Single-residue replacements in a nanobody designed against a bacterial PilZ domain-containing protein

A tryptophan on a β-strand is the most distinctive residue of the site considered here, on a bacterial PilZ domain-containing protein. A valine lies next to it, with charged side chains and a short loop nearby. All structures are computed, and every binding outcome is inferred from them rather than measured.

Target sequence: MRKFIRHPSDVPIEILAGHTDRQETNKLNNVGFGGLSCKSDVFMESGILIRVRIPLVRPAFETEGQVVWCKKQNGNFDIGIEFTESKKAFAVRMVEQICHIEHYKKEIFKTEGRKLNGNEAASEWIGRYASEFPNP

Starting nanobody: QVQLVESGGGLVQAEGSLRLSCLVSGDTFGIYSLGWYRQAPGKQREFVARIFGNGSTNYADSVRGRFTISKDNSKKTLYLQMGSLQPEDTAVYYCRLLSEYEYWGQGTQVTVSS

Computed backbone of the complex, before any changes:
């Protein structure tokens, strides 16, 4: 039920489609516990199974999903993906980190005047988070 | 805002047929995923069938071959044709639309008597 409440983000996401092992690095549009949407340079047929990976959260979030819609937007495509694997704890942890990263963007703009994109913010937030805990 | 209204439920004898309808309000009908789920008393809500914007479909194994999902874009209506009904199909049936958000109808009761 609440697993499709979505949080806006532009943190990087990787898509591996089909048997070609073609990997594309794109940006999230939003993310929730049961799915996400993101940008794509290529059309993706609804119903296909893909792998998605969000490498800048810890642990890196990886799952299989099904494309549930694809719509043309300004020369690109937006795609909606519903997760097909039951990895609820990892999804919750991933979404919580995305929310922290988006909050960090706002704090850095407010306190330092730096306007971070999702890649920059995630990279900085991960570095800050690691420094607050023992190294492995 | 999207609203979903199911209809067509009722009491039917085993081996009978029933057609459910779901009217979808708003401008989101044509490209998003639409589906049917059901919840029997004391059980978790379970997937029944879905239809994507491109017309392709998925079915739960328990209903494959007996149920047919379809839609009419001009009427903004999702359908579930249910055949060869059995008592274990008794449940509240819910219409679902999945876009950037998840929308559910109020449900319609289907009761299959033996």
């Amino acid at each position: 039920m609440r697993k499709f409440i979505r949080h806006p983000s532009d943190v990087p996401i990787e898509i591996l489609a089909g048997h070609t092992d073609r990997q594309e690095t794109n940006k999230l549009n939003n993310v929730g516990f049961g799915g996400l949407s993101c940008k794509s340079d290529v059309f993706m047929e609804s119903g296909i199974l893909i792998r998605v990976r969000i490498p800048l959260v810890r642990p890196a979030f990886e799952t299989e999903g099904q494309v549930v819609w694809c719509k043309k937007q300004n020369g690109n495509f937006d795609i909606g993906i519903e997760f097909t694997e039951s990895k609820k704890a990892f999804a919750v942890r991933m979404v919580e980190q995305i929310c922290h990263i988006e909050h960090y963007k706002k704090e850095i703009f407010k306190t330092e005047g730096r306007k971070l994109n999702g890649n920059e913010a995630a990279s900085e937030w991960i570095g800050r988070y690691a420094s607050e805990f023992p190294n492995p | 805002q999207v609203q979903l209204v199911e209809s067509g439920g009722g009491l039917v004898q085993a081996e009978g047929s029933l057609r459910l309808s779901c009217l979808v309000s708003g401008d989101t009908f044509g490209i998003y995923s639409l589906g049917w789920y059901r919840q029997a008393p004391g059980k978790q809500r379970e997937f029944v069938a879905r239809i994507f914007g491109n017309g392709s479909t998925n079915y739960a194994d328990s209903v494959r071959g007996r149920f047919t999902i379809s839609k009419d874009n001009s009427k903004k209506t999702l359908y579930l044709q249910m055949g060869s009904l059995q008592p274990e199909d008794t449940a509240v049936y819910y219409c679902r639309l999945l876009s950037e958000y998840e929308y559910w109808g109020q449900g319609t009761q289907v009761t299959v008597s033996s």

Residues are numbered sequentially along each chain, not by an antibody scheme. In the starting model, binder Tyr32 (CDR1) and Glu100 (CDR3) rest against target Trp69, and Glu100 also forms a salt bridge with target Lys71. Binder Leu98 (CDR3) contacts target Val68. In CDR2, binder Phe52 covers target Ser46, Gly47, Gln66 and Val68, while binder Arg50 pairs with target Glu82. Each step makes one replacement in the working design, meaning the best binder so far.

Step 1. Arg96Gly, in CDR3, leaves predicted binding about the same. Neither the arginine nor the glycine makes a lasting contact with the target at this stage, which probably explains why removing so large a side chain matters little. The working design keeps Arg96.

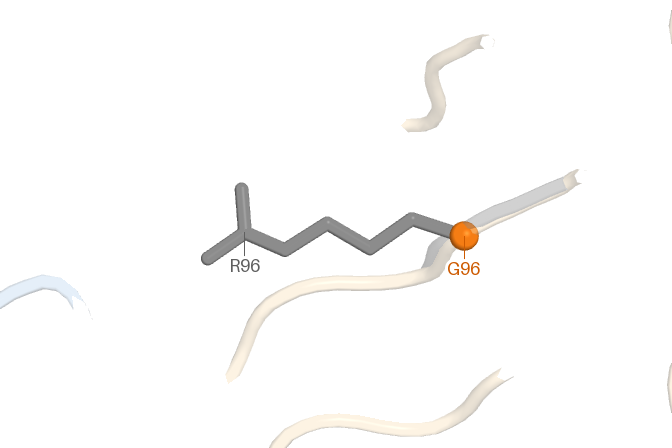
Arg96Gly with the old binder laid onto the new pose, the old side chain gray and the new residue orange; target residues, blue in close-ups, are too distant to be drawn. In every panel, a dashed line is a polar contact in that particular model; the text follows the consensus of the predictions, so the two can differ.

Step 2. Glu100Tyr, in CDR3, makes predicted binding much weaker. The glutamate lies against target Trp69 and pairs with target Lys71, whereas the tyrosine variant cannot be placed on the target with confidence. A ring could in principle contact the tryptophan, but it cannot supply the negative charge, whose loss is a likely cause. Glu100 stays.

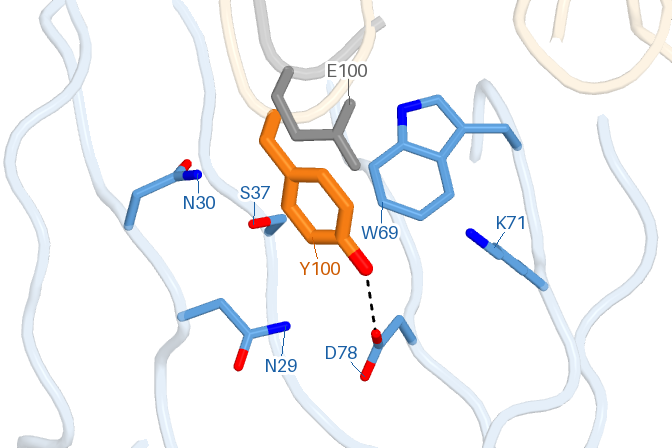
Glu100Tyr, shown with target Asn29, Asn30, Ser37, Trp69, Lys71 and Asp78.

Step 3. With Ser33Ala, in CDR1, the modelled interaction gets stronger. The serine only grazes target Val68, while the alanine sits against it and forms a backbone-to-backbone hydrogen bond with it. A small nonpolar side chain probably suits the valine better than a hydroxyl does, letting the main chains meet. Ala33 enters the working design.

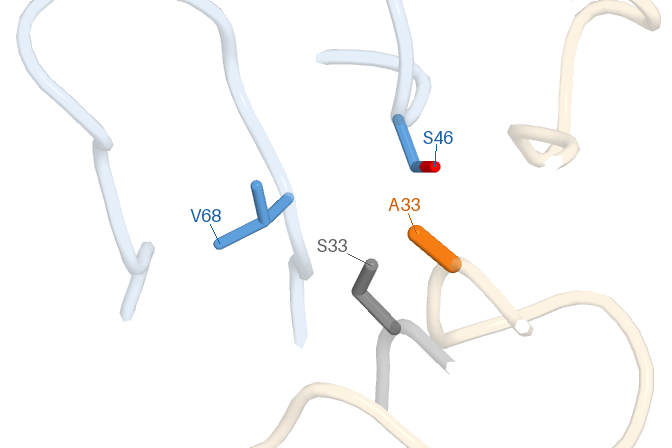
Ser33Ala, shown with target Ser46 and Val68.

Step 4. Gly53Leu, in CDR2, ranks far lower. The glycine backbone is hydrogen-bonded to target Ser46, including to its main chain, and with leucine no reliable binding arrangement emerges. This close approach may leave little room for a side chain, or may need a backbone shape that glycine adopts most easily. The replacement is discarded.

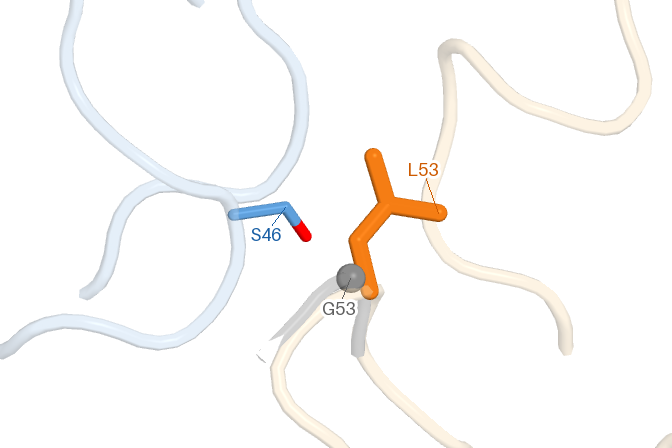
Gly53Leu, shown with target Ser46.

Step 5. The predicted effect of Leu98Tyr, in CDR3, is positive. The tyrosine preserves the leucine's contact with target Val68 and also reaches target Glu82. Elsewhere, binder Phe52 gains contact with target Val67, and binder Ile31 loses contact with target Lys71. A ring tipped with a hydroxyl plausibly suits a surface that runs from nonpolar to acidic. Tyr98 is carried forward with Ala33.

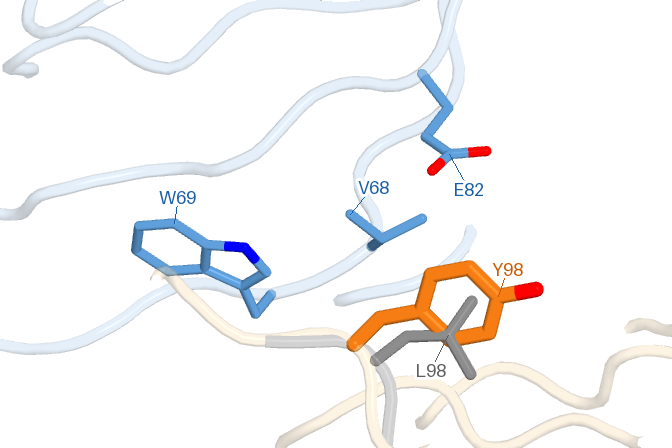
Leu98Tyr, shown with target Val68, Trp69 and Glu82.

Step 6. Asn54His, in CDR2, is predicted to bind worse. The asparagine contacts target Glu45 and Gly47 and shares a main-chain hydrogen bond with target Ser46, but the histidine retains only the Glu45 contact. Binder Phe52 also loses target Val67. Binder Tyr32 newly touches target Cys70 and bonds to its backbone, apparently too little to offset a poorer fit of CDR2. Asn54 is retained.

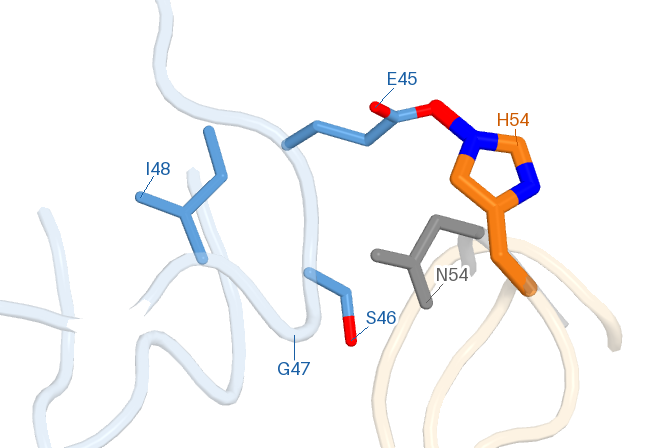
Asn54His, shown with target Glu45, Ser46, Gly47 and Ile48.

Step 7. Tyr98Val, in CDR3, weakens the modelled interaction. Where the tyrosine spans target Val68 and Glu82, the valine merely brushes target Val68 and Trp69, and seems too short to fill the space. In addition, binder Phe52 loses target Val67, and binder Glu100 comes near the like-charged target Asp78. The working design is unchanged.

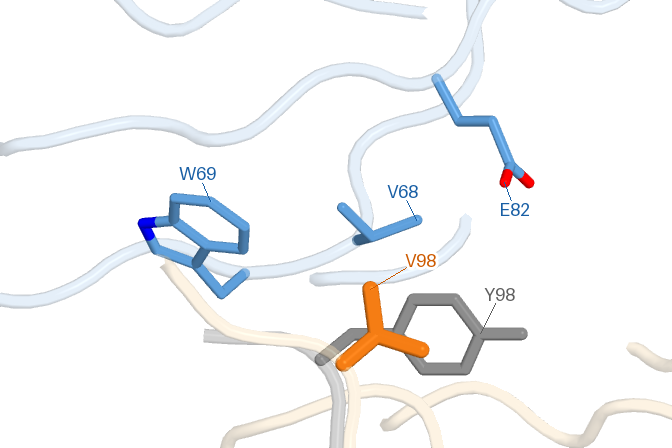
Tyr98Val, shown with target Val68, Trp69 and Glu82.

Step 8. Tyr98Ile, at the same CDR3 position, ranks lower than the working design. The isoleucine keeps contact with target Val68 but not Glu82, and binder Phe52 again loses target Val67. Leucine, valine and isoleucine all trail tyrosine here, which suggests that its longer reach adds something that nonpolar contact with Val68 alone does not. Tyr98 stays.

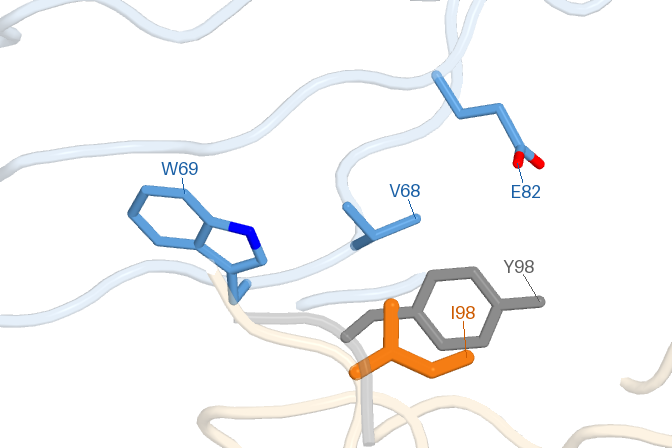
Tyr98Ile, shown with target Val68, Trp69 and Glu82.

Step 9. Predicted binding is weaker with Phe52Leu, in CDR2. The phenylalanine lies across target Ser46, Gly47, Gln66, Val67 and Val68. The leucine gives up Ser46 and Val67, and binder Asn54 loses its contact with target Gly47. A broad, flat ring appears to cover this meeting of loop and strand better than a smaller branched chain, and Phe52 is kept.

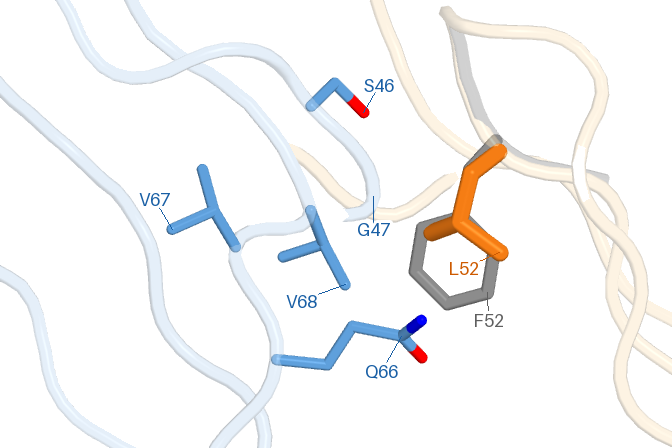
Phe52Leu, shown with target Ser46, Gly47, Gln66, Val67 and Val68.

Step 10. Glu100Trp, in CDR3, has a large negative predicted effect. In place of the glutamate's contacts with target Trp69 and Lys71, the prediction offers no dependable placement of the binder. The result echoes tyrosine at this position. Both replacements remove a charge and add bulk, so these possible causes cannot be separated. Glu100 remains.

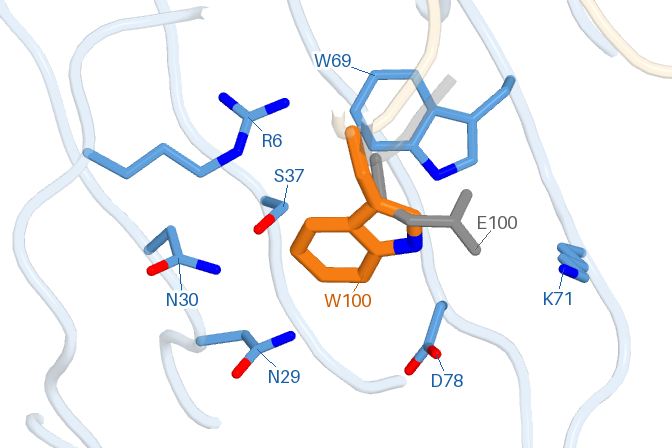
Glu100Trp, shown with target residues including Arg6, Trp69, Lys71 and Asp78.

Step 11. Ser56Thr, in CDR2, ranks about level with the working design. Either side chain makes only glancing contact with target Gly47 and Gln66, so the added methyl group seems to be tolerated at the rim of the interface without finding anything to hold. The replacement is not adopted.

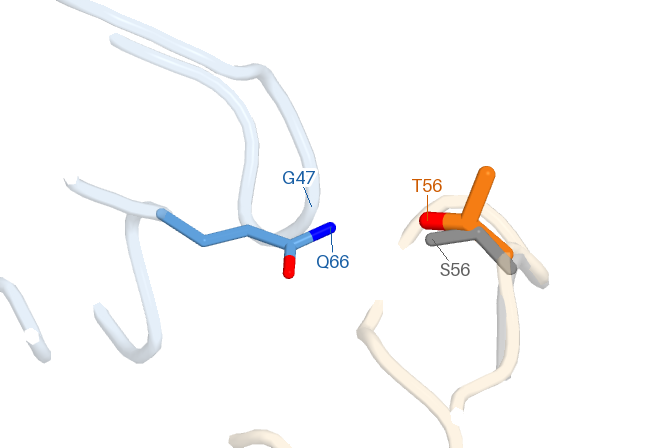
Ser56Thr, shown with target Gly47 and Gln66.

Step 12. With Gly53Arg, in CDR2, the modelled interaction gets weaker. The glycine's backbone hydrogen bond to target Ser46 gives way to a faint contact, and neighbouring binder Asn54 loses both its bond to Ser46 and its contact with target Gly47. Binder Tyr32 gains a hydrogen bond to target Lys71. Arginine costs less than leucine does, so size alone is not the explanation, but both seem to disturb the close backbone approach. Gly53 is kept.

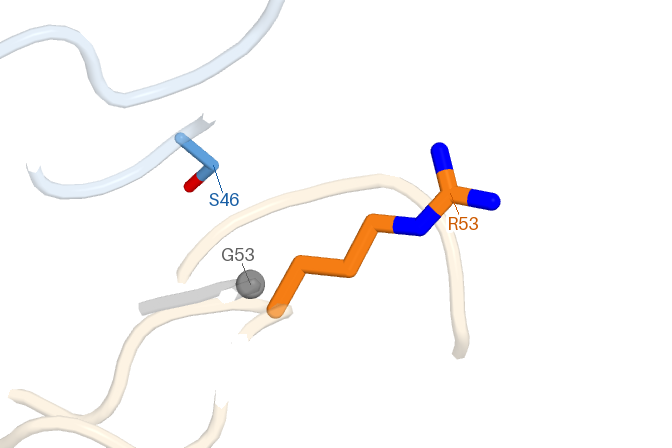
Gly53Arg, shown with target Ser46.

Step 13. Ser99Lys, in CDR3, is predicted to bind worse. Both residues hydrogen-bond to target Trp69 through their backbone, so the contacts do not explain the difference. The working design keeps Ser99.

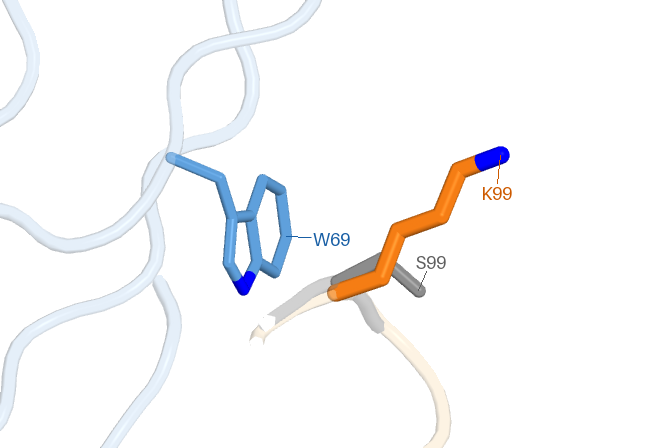
Ser99Lys, shown with target Trp69.

Step 14. The predicted effect of Glu102Trp, in CDR3, is negative. The glutamate lies against target Arg2, whereas the tryptophan lies against target Lys3. An acidic side chain may suit this basic N-terminal stretch better than a large neutral ring, although the glutamate forms no salt bridge there in the model. The replacement is dropped.

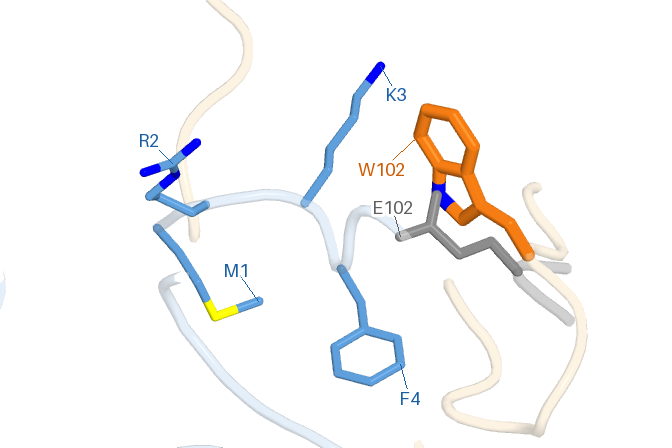
Glu102Trp, shown with target Met1, Arg2, Lys3 and Phe4.

Step 15. Predicted binding is stronger with Ile31Thr, in CDR1. The isoleucine skims target Ser46, Val68, Trp69 and Cys70, and the threonine skims only Ser46, so no new contact accounts for the gain. A smaller, more polar residue may simply be easier to accommodate where a hydrophobic one is so loosely engaged. Thr31 joins Ala33 and Tyr98 in the working design.

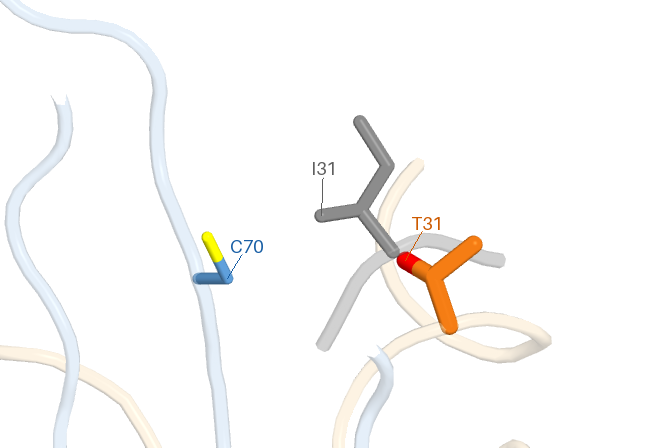
Ile31Thr, shown with target Cys70.

Step 16. Arg50Tyr, in CDR2, ranks far lower. The arginine rests against target Glu82 and forms salt bridges with it and with target Glu85, despite the nearby positive charge of target Lys88. With tyrosine, the position of the binder becomes uncertain, most likely because a neutral ring cannot replace that charge pairing. Arg50 is retained.

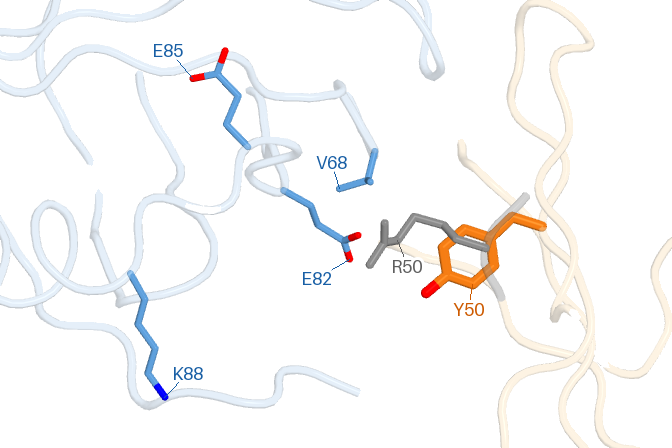
Arg50Tyr, shown with target Val68, Glu82, Glu85 and Lys88.

The best design overall carries Ile31Thr, Ser33Ala and Leu98Tyr. It ranks far higher than the starting nanobody, and its interface is predicted with moderate confidence.

Final nanobody: QVQLVESGGGLVQAEGSLRLSCLVSGDTFGTYALGWYRQAPGKQREFVARIFGNGSTNYADSVRGRFTISKDNSKKTLYLQMGSLQPEDTAVYYCRLYSEYEYWGQGTQVTVSS

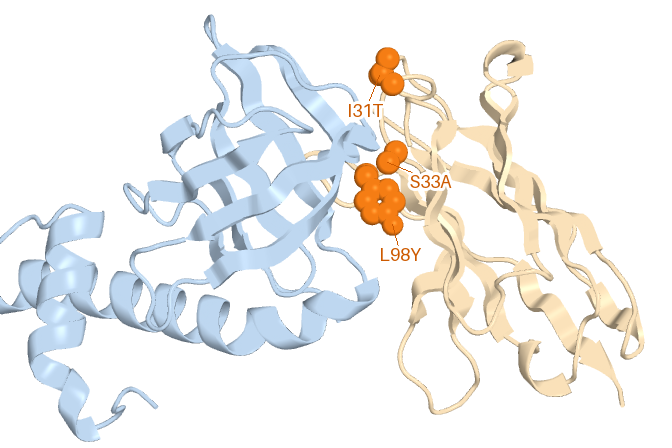
The whole final complex, with the target pale blue, the binder pale orange and the side chains from Ile31Thr, Ser33Ala and Leu98Tyr as orange spheres.

The predictions favor a binder that fits closely around target Val68 and Trp69. At binder position 33 they prefer a small nonpolar residue, alanine, whose backbone bonds to Val68. At positions 52 and 98 they prefer aromatic side chains to the aliphatic ones tried, with Phe52 spanning loop and strand and Tyr98 reaching from target Val68 to Glu82. Binder Tyr32 and the backbone of Ser99 engage target Trp69.

Complementary charges flank this core. The predictions favor an acidic residue at binder position 100, facing target Lys71, and a basic one at position 50, facing target Glu82 and Glu85. In the final model, binder Arg96 also pairs with target Glu82, although its removal is neutral in the starting design. Binder Phe47, in the framework, touches target Glu85, and binder Asn58 hydrogen-bonds to target Gln66, but like Tyr32 these positions are untested.

Against the target loop at Ser46, the predictions favor binder Gly53 and Asn54, which bond through their backbones. At the rim, threonine is preferred to isoleucine at binder position 31, and position 56 accepts serine or threonine. Histidine at 54, lysine at 99 and tryptophan at 102 each weaken predicted binding. The replacements most to be avoided, by these predictions, are a bulky side chain in place of Gly53 and an aromatic ring in place of the charge on Arg50 or Glu100.